Designing a nanobody against cold shock-like protein CspA

The target is bacterial cold shock-like protein CspA: MAIGTVKWFNDSKGFGFITPDEGGEDVFAHFSAINMPGFKTLKEGQRVSFEITVGQKGKQAANIQAV

The starting nanobody, numbered sequentially along its chain, is: QVQLVESGGGLVQPGGSLRLSCVASGFTYNPGLLEYTGWFRQAPGKEREGLSRINLKDPSDTSYSDSVKGRFTISRDNAKNTVYLQMNSLKPEDTAVYYCARDEYDPSIYKVKIYWGQGTQVTVSS

The predicted pose of the binder on its target:
């Protein structure tokens, strides 16, 4: 469980990045990982909780929720 | 040779209805991908707005923006090649070019591919 701030998100591309509060690399966020009502989107500066998974290409967010 | 083609746009009076179709061709299935089709629109002088998405592997998994929720319905034909947007209670503010887009996401390598249609014009005027 991590907390962070949305760095940017592009609805047309369907992804963006989250900057974790604890530091480290920005975390990739695809819209399919968003667990919130409405059109699955994020806004720059939005505060979120999320889970981090680590793969060959870096960190990816899962279960992204508003805080 | 992949292609998305929108159809069903046109001129309609306020309060009317239209049904848009998004026909996909040339796509090969890939069991490792997350696949969605979404509807977007762009009015003159405005940024493109996301309206709705449907999960192509689970059509009960749908989402809607607040601006269209309750008026628009996304659905998929059983043959999986066509996604629809049923638009009811249309308002002049719904006037825009409507696009479908297919998002293919490979979560193992964090790669997104997006395919766009050419768009279909919807005009709502009295």
């Amino acid at each position: 469980m991590a907390i962070g701030t949305v760095k940017w998100f592009n609805d047309s591309k369907g992804f963006g990045f989250i900057t974790p509060d604890e530091g480290g690399e920005d975390v990739f966020a695809h819209f399919s990982a968003i667990n919130m009502p409405g059109f699955k989107t994020l806004k720059e500066g939005q505060r979120v909780s999320f889970e981090i998974t680590v793969g060959q290409k870096g960190k990816q967010a899962a279960n992204i929720q508003a805080v | 040779q992949v292609q998305l083609v929108e159809s069903g746009g046109g001129l309609v009076q306020p309060g009317g209805s239209l049904r848009l179709s998004c026909v996909a061709s040339g796509f090969t299935y890939n069991p490792g991908l997350l696949e969605y089709t979404g509807w977007f629109r762009q009015a003159p002088g405005k940024e493109r707005e996301g309206l709705s998405r449907i999960n192509l592997k689970d059509p009960s998994d749908t989402s809607y923006s607040d601006s269209v929720k309750g008026r628009f319905t996304i659905s998929r034909d059983n043959a999986k090649n066509t996604v629809y947007l049923q638009m009811n209670s249309l308002k002049p503010e719904d006037t825009a070019v409507y696009y479908c887009a297919r998002d293919e996401y490979d979560p193992s390598i964090y790669k997104v591919k997006i395919y766009w249609g050419q768009g279909t014009q919807v005009t709502v005027s009295s």

All structures and outcomes here are computed rather than measured, and real binding may differ.

Does a candidate with D to Y at position 103 and I to V at position 114 retain less affinity than the starting design?

Prediction: No, it holds more, and becomes the baseline. In CDR3, Y103 trades aspartate's hydrogen bond with target H30 for bonds to the target backbone at D11 and S12, and rests against S12 as well as F31. V114 still meets target K13. The ring's longer reach may explain the gain, though neither swap is tested alone.

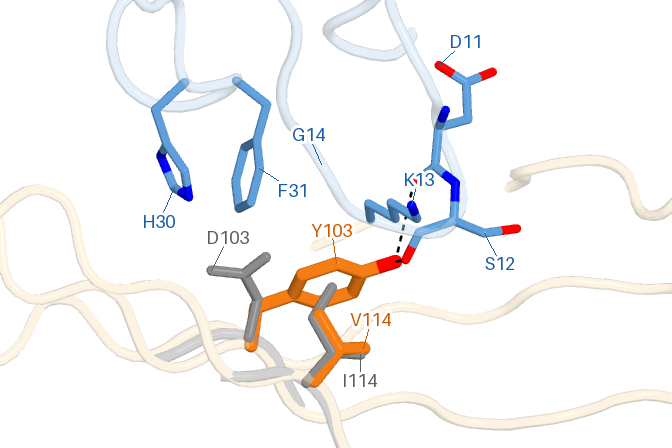
D to Y at position 103 and I to V at position 114, with old side chains gray, new ones orange, and target residues including D11, S12, K13 and F31 blue. These views use one predicted model apiece and draw its polar contacts as dashes; the description keeps to bonds found in a majority of the models.

Does combining L to W at position 34, R to E at position 53 and Y to E at position 110 help, hurt or do neither?

Prediction: It hurts badly, leaving no reliable bound structure. In the baseline, R53 in CDR2 bonds to the target's D11 backbone and lies against F31 and F39, while binder Y110 covers target F28, K57, G58 and Q60. Glutamate probably suits neither aromatic patch. Binder L34, which only grazes target S32, may also play a part.

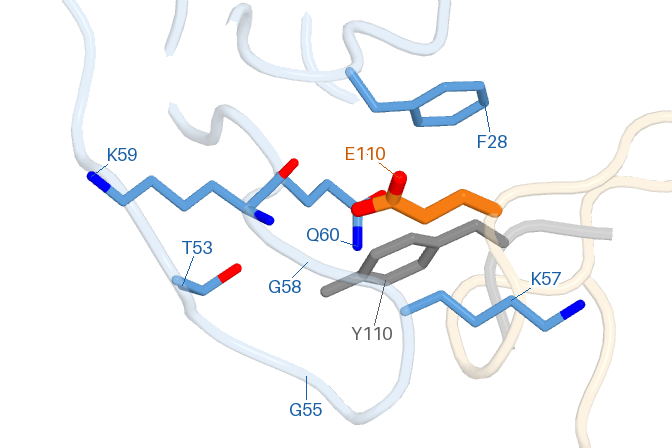
Y to E at position 110, overlaid on the earlier pose near target F28, K57 and Q60.

Does binding rise after Y to M at position 36, R to Y at position 53 and V to L at position 112?

Prediction: No, it falls sharply. The original residues touch target F31 and S32 (from Y36), D11, F31 and F39 (from R53), and F15 (from V112). The candidate cannot be placed with confidence, so no new contacts are available to explain the loss.

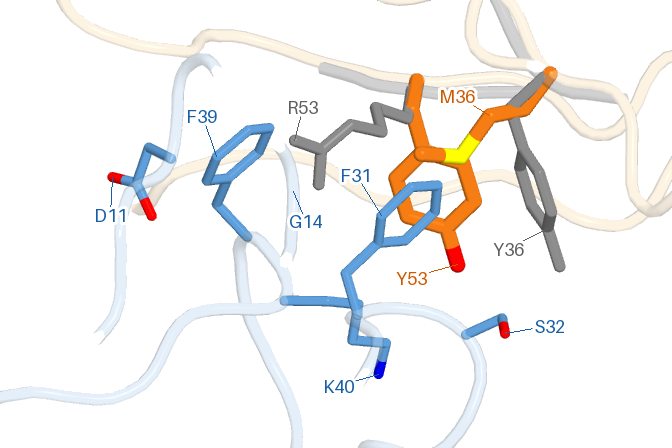
R to Y at position 53 and Y to M at position 36, overlaid on the earlier pose near target F31 and F39.

In what direction, if any, does binding move with Y to L at position 36, Y to L at position 103 and V to Y at position 112?

Prediction: Steeply downward, with no dependable pose. Two binder rings that meet target F31 disappear, and leucine's side chain cannot make Y103's hydrogen bonds. Added bulk beside target F15 could contribute too.

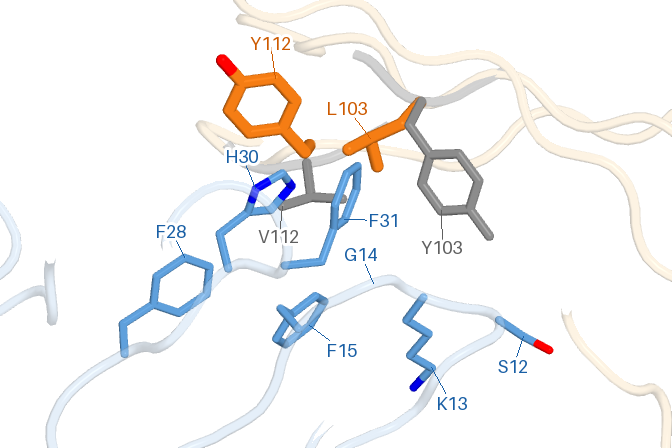
Y to L at position 103 and V to Y at position 112, overlaid on the earlier pose near target S12, F15 and F31.

Does binding survive R to L at position 53 and V to Y at position 112 intact?

Prediction: No, it weakens greatly. L53 touches target F31, F39 and K40 but loses the bond to D11. Y112 still meets target F15, while binder Y110 loses contact with target F28. Either the missing bond or a crowded CDR3 could be responsible.

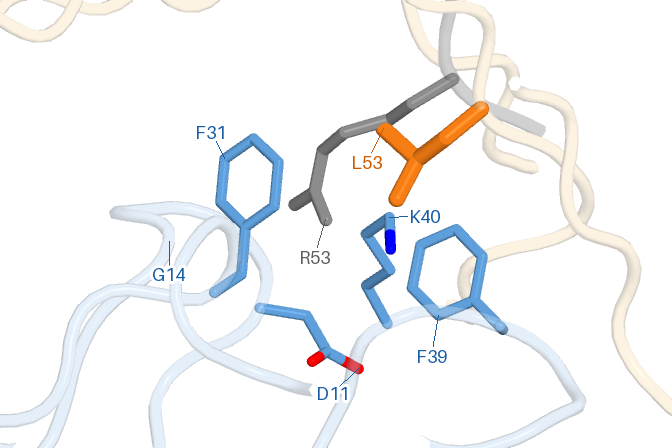
R to L at position 53 near target D11, F31, F39 and K40.

Does a candidate with Y to H at position 103, Y to L at position 110 and K to E at position 111 retain less affinity than the baseline?

Prediction: No, it holds more, and all three swaps join V114 in the new baseline. H103 keeps the target's S12 backbone bond and F31 contact. L110 gives up tyrosine's bonds to the target backbone at G55 and G58 but still covers F28, K57, G58 and Q60, and binder P107 gains a backbone bond to target Q60. The smaller leucine may let the loop settle better, though E111, without a lasting contact, could contribute through charge.

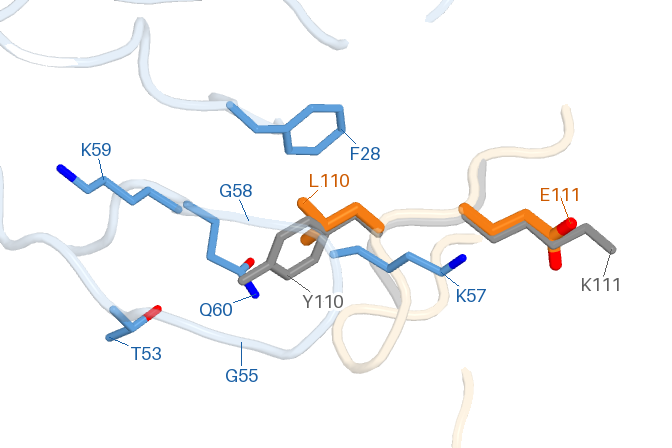
Y to L at position 110 and K to E at position 111, with target F28, K57 and Q60.

How do L to Y at position 33, D to N at position 58 and S to E at position 108 rate: helpful, harmful or neutral?

Prediction: Neutral, so the baseline stands. Binder positions 33 and 58 make no stable contact before or after, and E108 merely brushes target Q56.

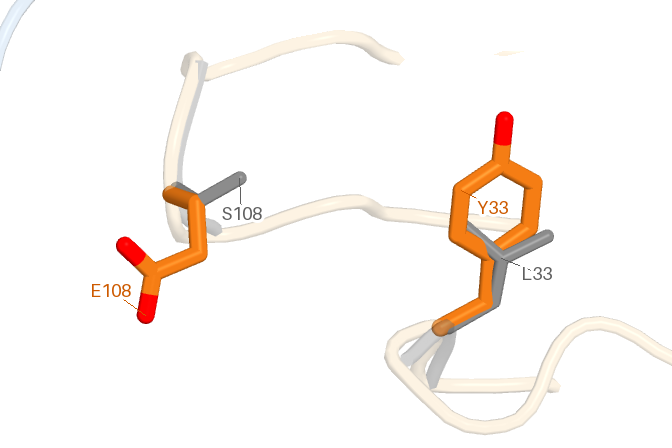
S to E at position 108 and L to Y at position 33, with no target residue near enough to draw.

Does binding rise after Y to W at position 105, I to L at position 109 and L to I at position 110?

Prediction: No, it falls. W105 touches target F28, H30 and Q60 without tyrosine's hydrogen bond to Q60, L109 keeps target K57, and I110 loses target Q60. The larger ring or isoleucine's branching near the backbone may fit less well.

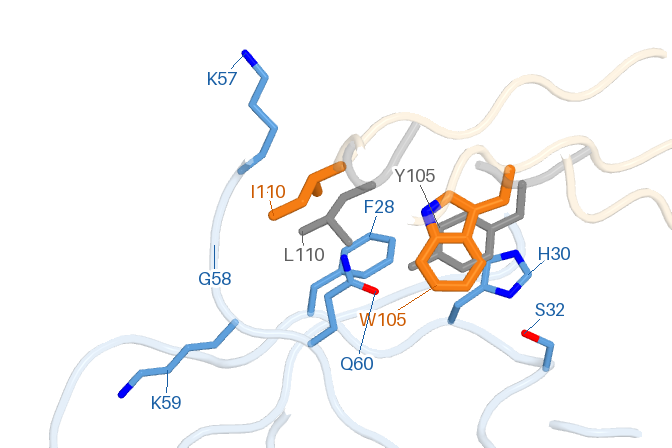
L to I at position 110 and Y to W at position 105 near target F28, H30 and Q60.

Which way, if any, do N to D at position 30, P to G at position 59 and I to T at position 109 move binding?

Prediction: It stays about put. Binder positions 30 and 59 have no steady partner on the target. T109 only skims target K57, suggesting that isoleucine's closer packing there is worth little.

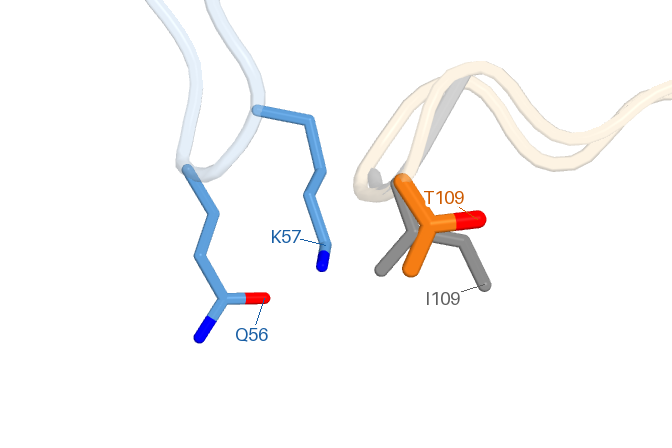
I to T at position 109 near target Q56 and K57.

Does binding survive Y to F at position 105 and I to T at position 109 intact?

Prediction: Yes, essentially intact, though the swaps are not kept. F105 loses the hydrogen bond to target Q60 but stays against F28 and H30, so the ring seems to matter more than its hydroxyl. T109 grazes target Q56 and K57.

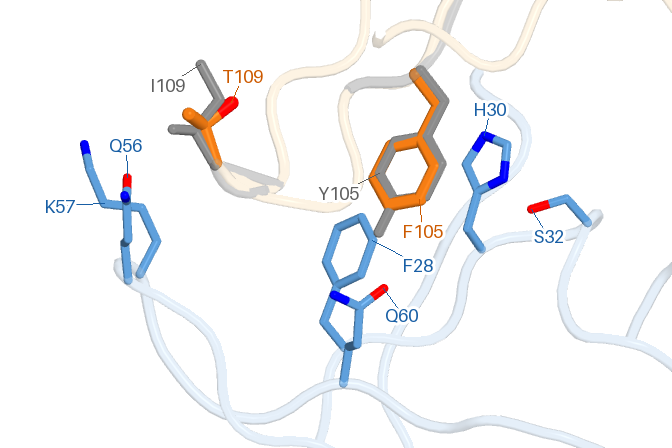
Y to F at position 105 and I to T at position 109 near target F28, H30 and K57.

Does a candidate with Y to E at position 36 and R to F at position 53 retain less affinity than the baseline?

Prediction: Yes, far less. E36 in CDR1 loses target S32 and puts a charge beside F31. F53 keeps target F31 and F39 but cannot bond to D11. A new salt bridge from binder D61 to target K40 apparently fails to compensate.

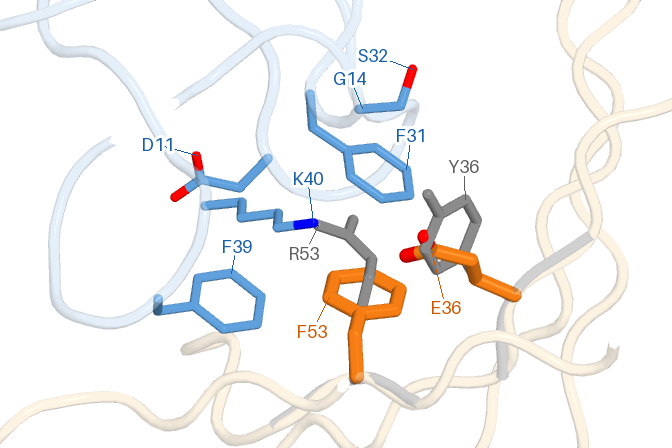
R to F at position 53 and Y to E at position 36 near target D11, F31, S32 and F39.

Do L to Y at position 33, Y to F at position 105 and I to T at position 109 help, hurt or do neither?

Prediction: Neither. Y33 finds no steady partner, T109 loosens against target K57, and F105 preserves the packing on target F28 and H30, which again appears sufficient.

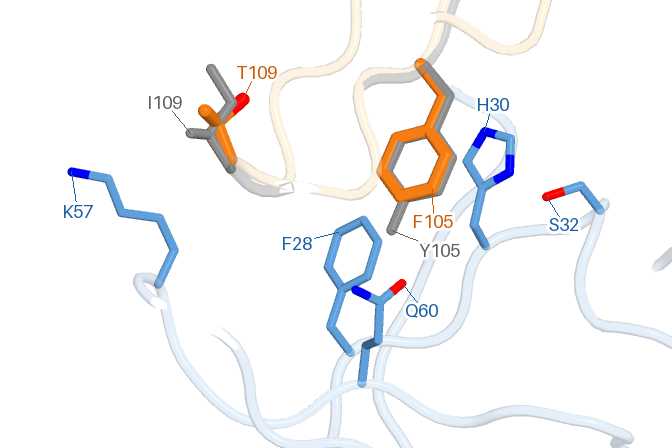
Y to F at position 105 and I to T at position 109 beside target F28, H30 and K57.

Does binding rise after R to H at position 53, I to W at position 109 and L to F at position 110?

Prediction: No, it drops steeply. W109 adds target Q56 and F110 adds target K59, but H53 loses the bond to target D11 while keeping F31 and F39. Histidine may be too short to replace arginine, or the larger rings may strain CDR3.

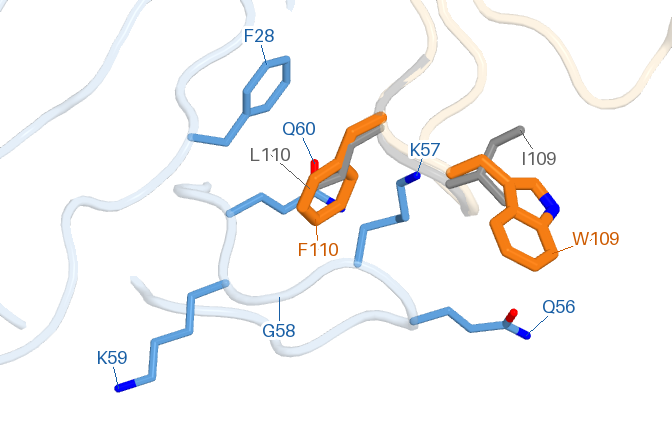
L to F at position 110 and I to W at position 109 near target F28, Q56, K57 and K59.

In what direction, if any, do Y to F at position 105 and S to E at position 108 move binding?

Prediction: No clear direction. F105 rests on target F28, H30 and Q60. E108 makes only glancing contact with target Q56 and K57, probably too little for a useful charge pair.

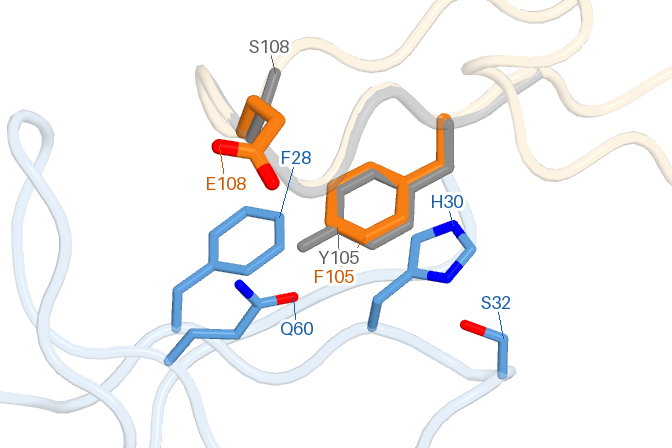
Y to F at position 105 and S to E at position 108, with target F28, H30 and Q60.

Does binding survive D to N at position 58 and Y to F at position 105 intact?

Prediction: Yes, about unchanged. Binder position 58 loses a charge that has no steady target partner, and F105 maintains the ring contacts with target F28 and H30.

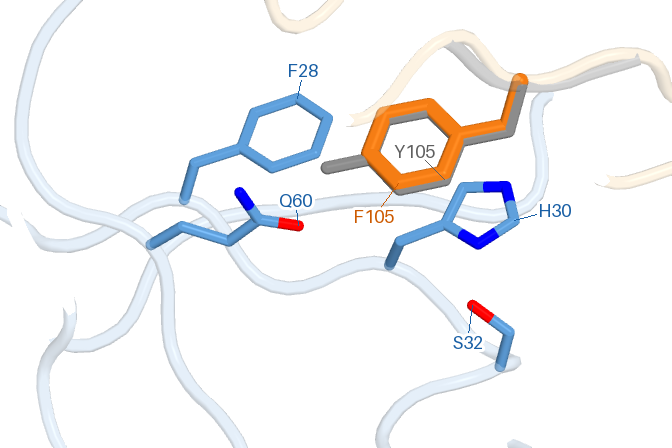
Y to F at position 105 near target F28, H30, S32 and Q60.

Does a candidate with G to K at position 32 and Y to F at position 105 retain less affinity than the baseline?

Prediction: No, it retains about the same. Binder K32, like the glycine before it, does not settle on the target, while F105 sits against target F28, H30 and Q60.

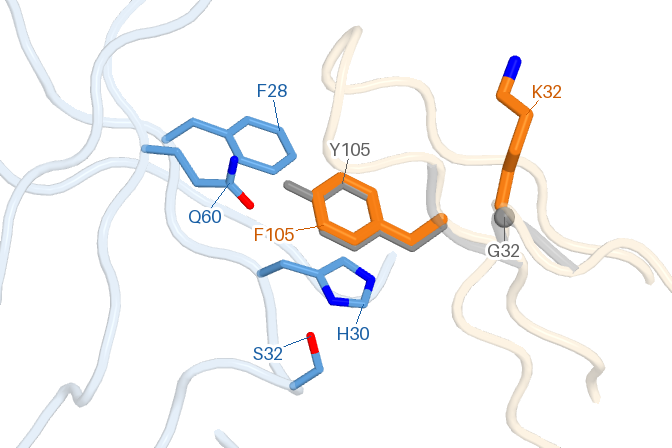
Y to F at position 105 and G to K at position 32, with target F28, H30 and Q60.

How do Y to F at position 105 and P to L at position 107 rate: helpful, harmful or neutral?

Prediction: Harmful. Since F105 is tolerated in other candidates, suspicion falls on L107. Its backbone still bonds to target Q60, so the contacts do not explain the loss. Proline's rigidity may help shape CDR3.

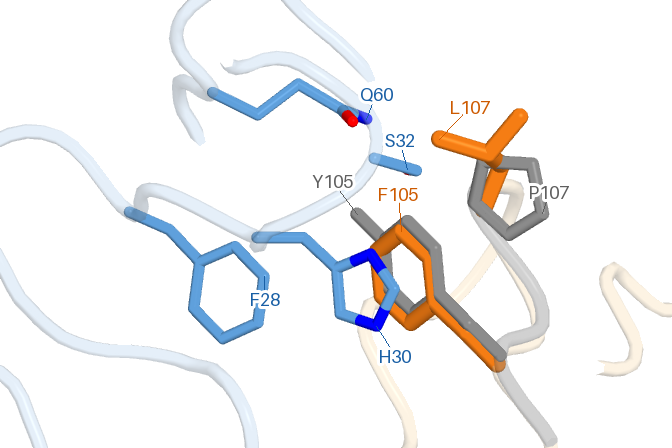
Y to F at position 105 and P to L at position 107, with target F28, H30 and Q60.

Does binding rise after L to F at position 34 and Y to R at position 105?

Prediction: No, it falls a long way. R105 bonds to target S32 and Q60 and still touches H30, but leaves F28. F34 grazes target S32 just as leucine does. Lost aromatic packing on target F28 is the likelier cause, although the swaps are not separated.

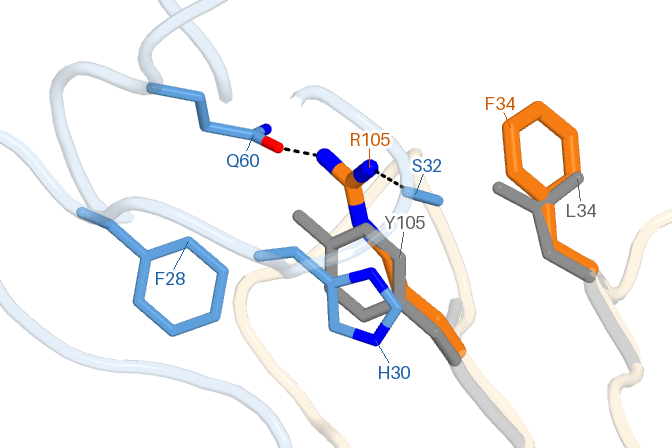
Y to R at position 105 and L to F at position 34 near target F28, H30, S32 and Q60.

Which way, if any, do Y to E at position 36, R to Q at position 53 and I to V at position 109 move binding?

Prediction: Sharply downward. E36 loses target S32, and Q53 leaves target D11 and F31, touching F39 and K40. Target K40 gains a salt bridge with binder D61 but loses binder S63. V109 keeps target K57, so the damage probably centres on positions 36 and 53.

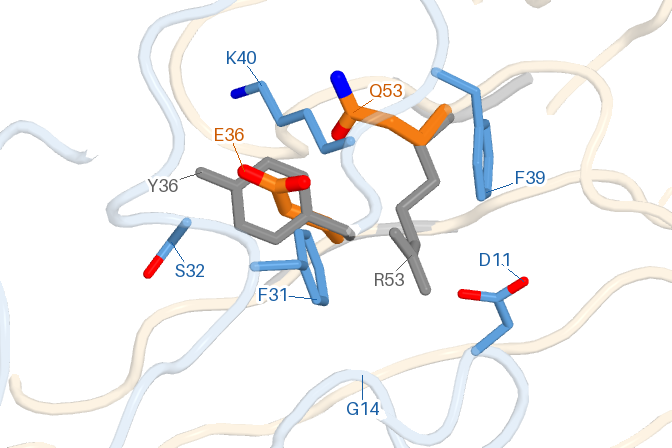
R to Q at position 53 and Y to E at position 36 near target D11, F31, F39 and K40.

The best design carries D to H at position 103, Y to L at position 110, K to E at position 111 and I to V at position 114. It is predicted to bind far better than the start, with a confidently modelled interface.

Its sequence is: QVQLVESGGGLVQPGGSLRLSCVASGFTYNPGLLEYTGWFRQAPGKEREGLSRINLKDPSDTSYSDSVKGRFTISRDNAKNTVYLQMNSLKPEDTAVYYCARHEYDPSILEVKVYWGQGTQVTVSS

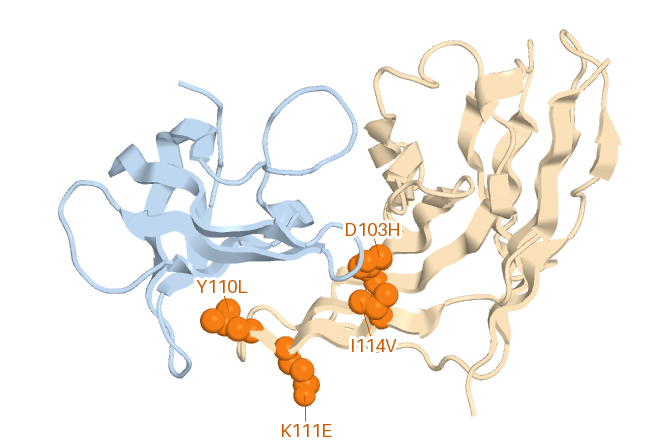
The final complex, with the target pale blue, the binder pale orange and side chains that differ from the start as orange spheres.

What does CspA want from a binder? The predictions favor covering its exposed aromatic residues while hydrogen bonding to its backbone. Around target F31 and F39, that means a tyrosine ring at binder position 36, a long arginine at 53 that reaches the target's D11 backbone, and a hydrogen-bonding ring such as histidine at 103. Around target F28, they favor tyrosine or phenylalanine at 105 and leucine at 110, with proline at 107 and a compact valine at 112 against target F15. The framework supports these contacts, with binder Y64 bonding backbone to backbone with target F39 and binder W116 resting on target S12.

The predictions argue against replacing binder Y36, R53 or V112: every such candidate fares far worse, although each carries other swaps too. They also disfavor candidates that put a charged side chain in place of a ring against target F28 or F31. Swaps at the binder's margins, at positions 30, 32, 33, 58, 59 and 108, bring no expected gain.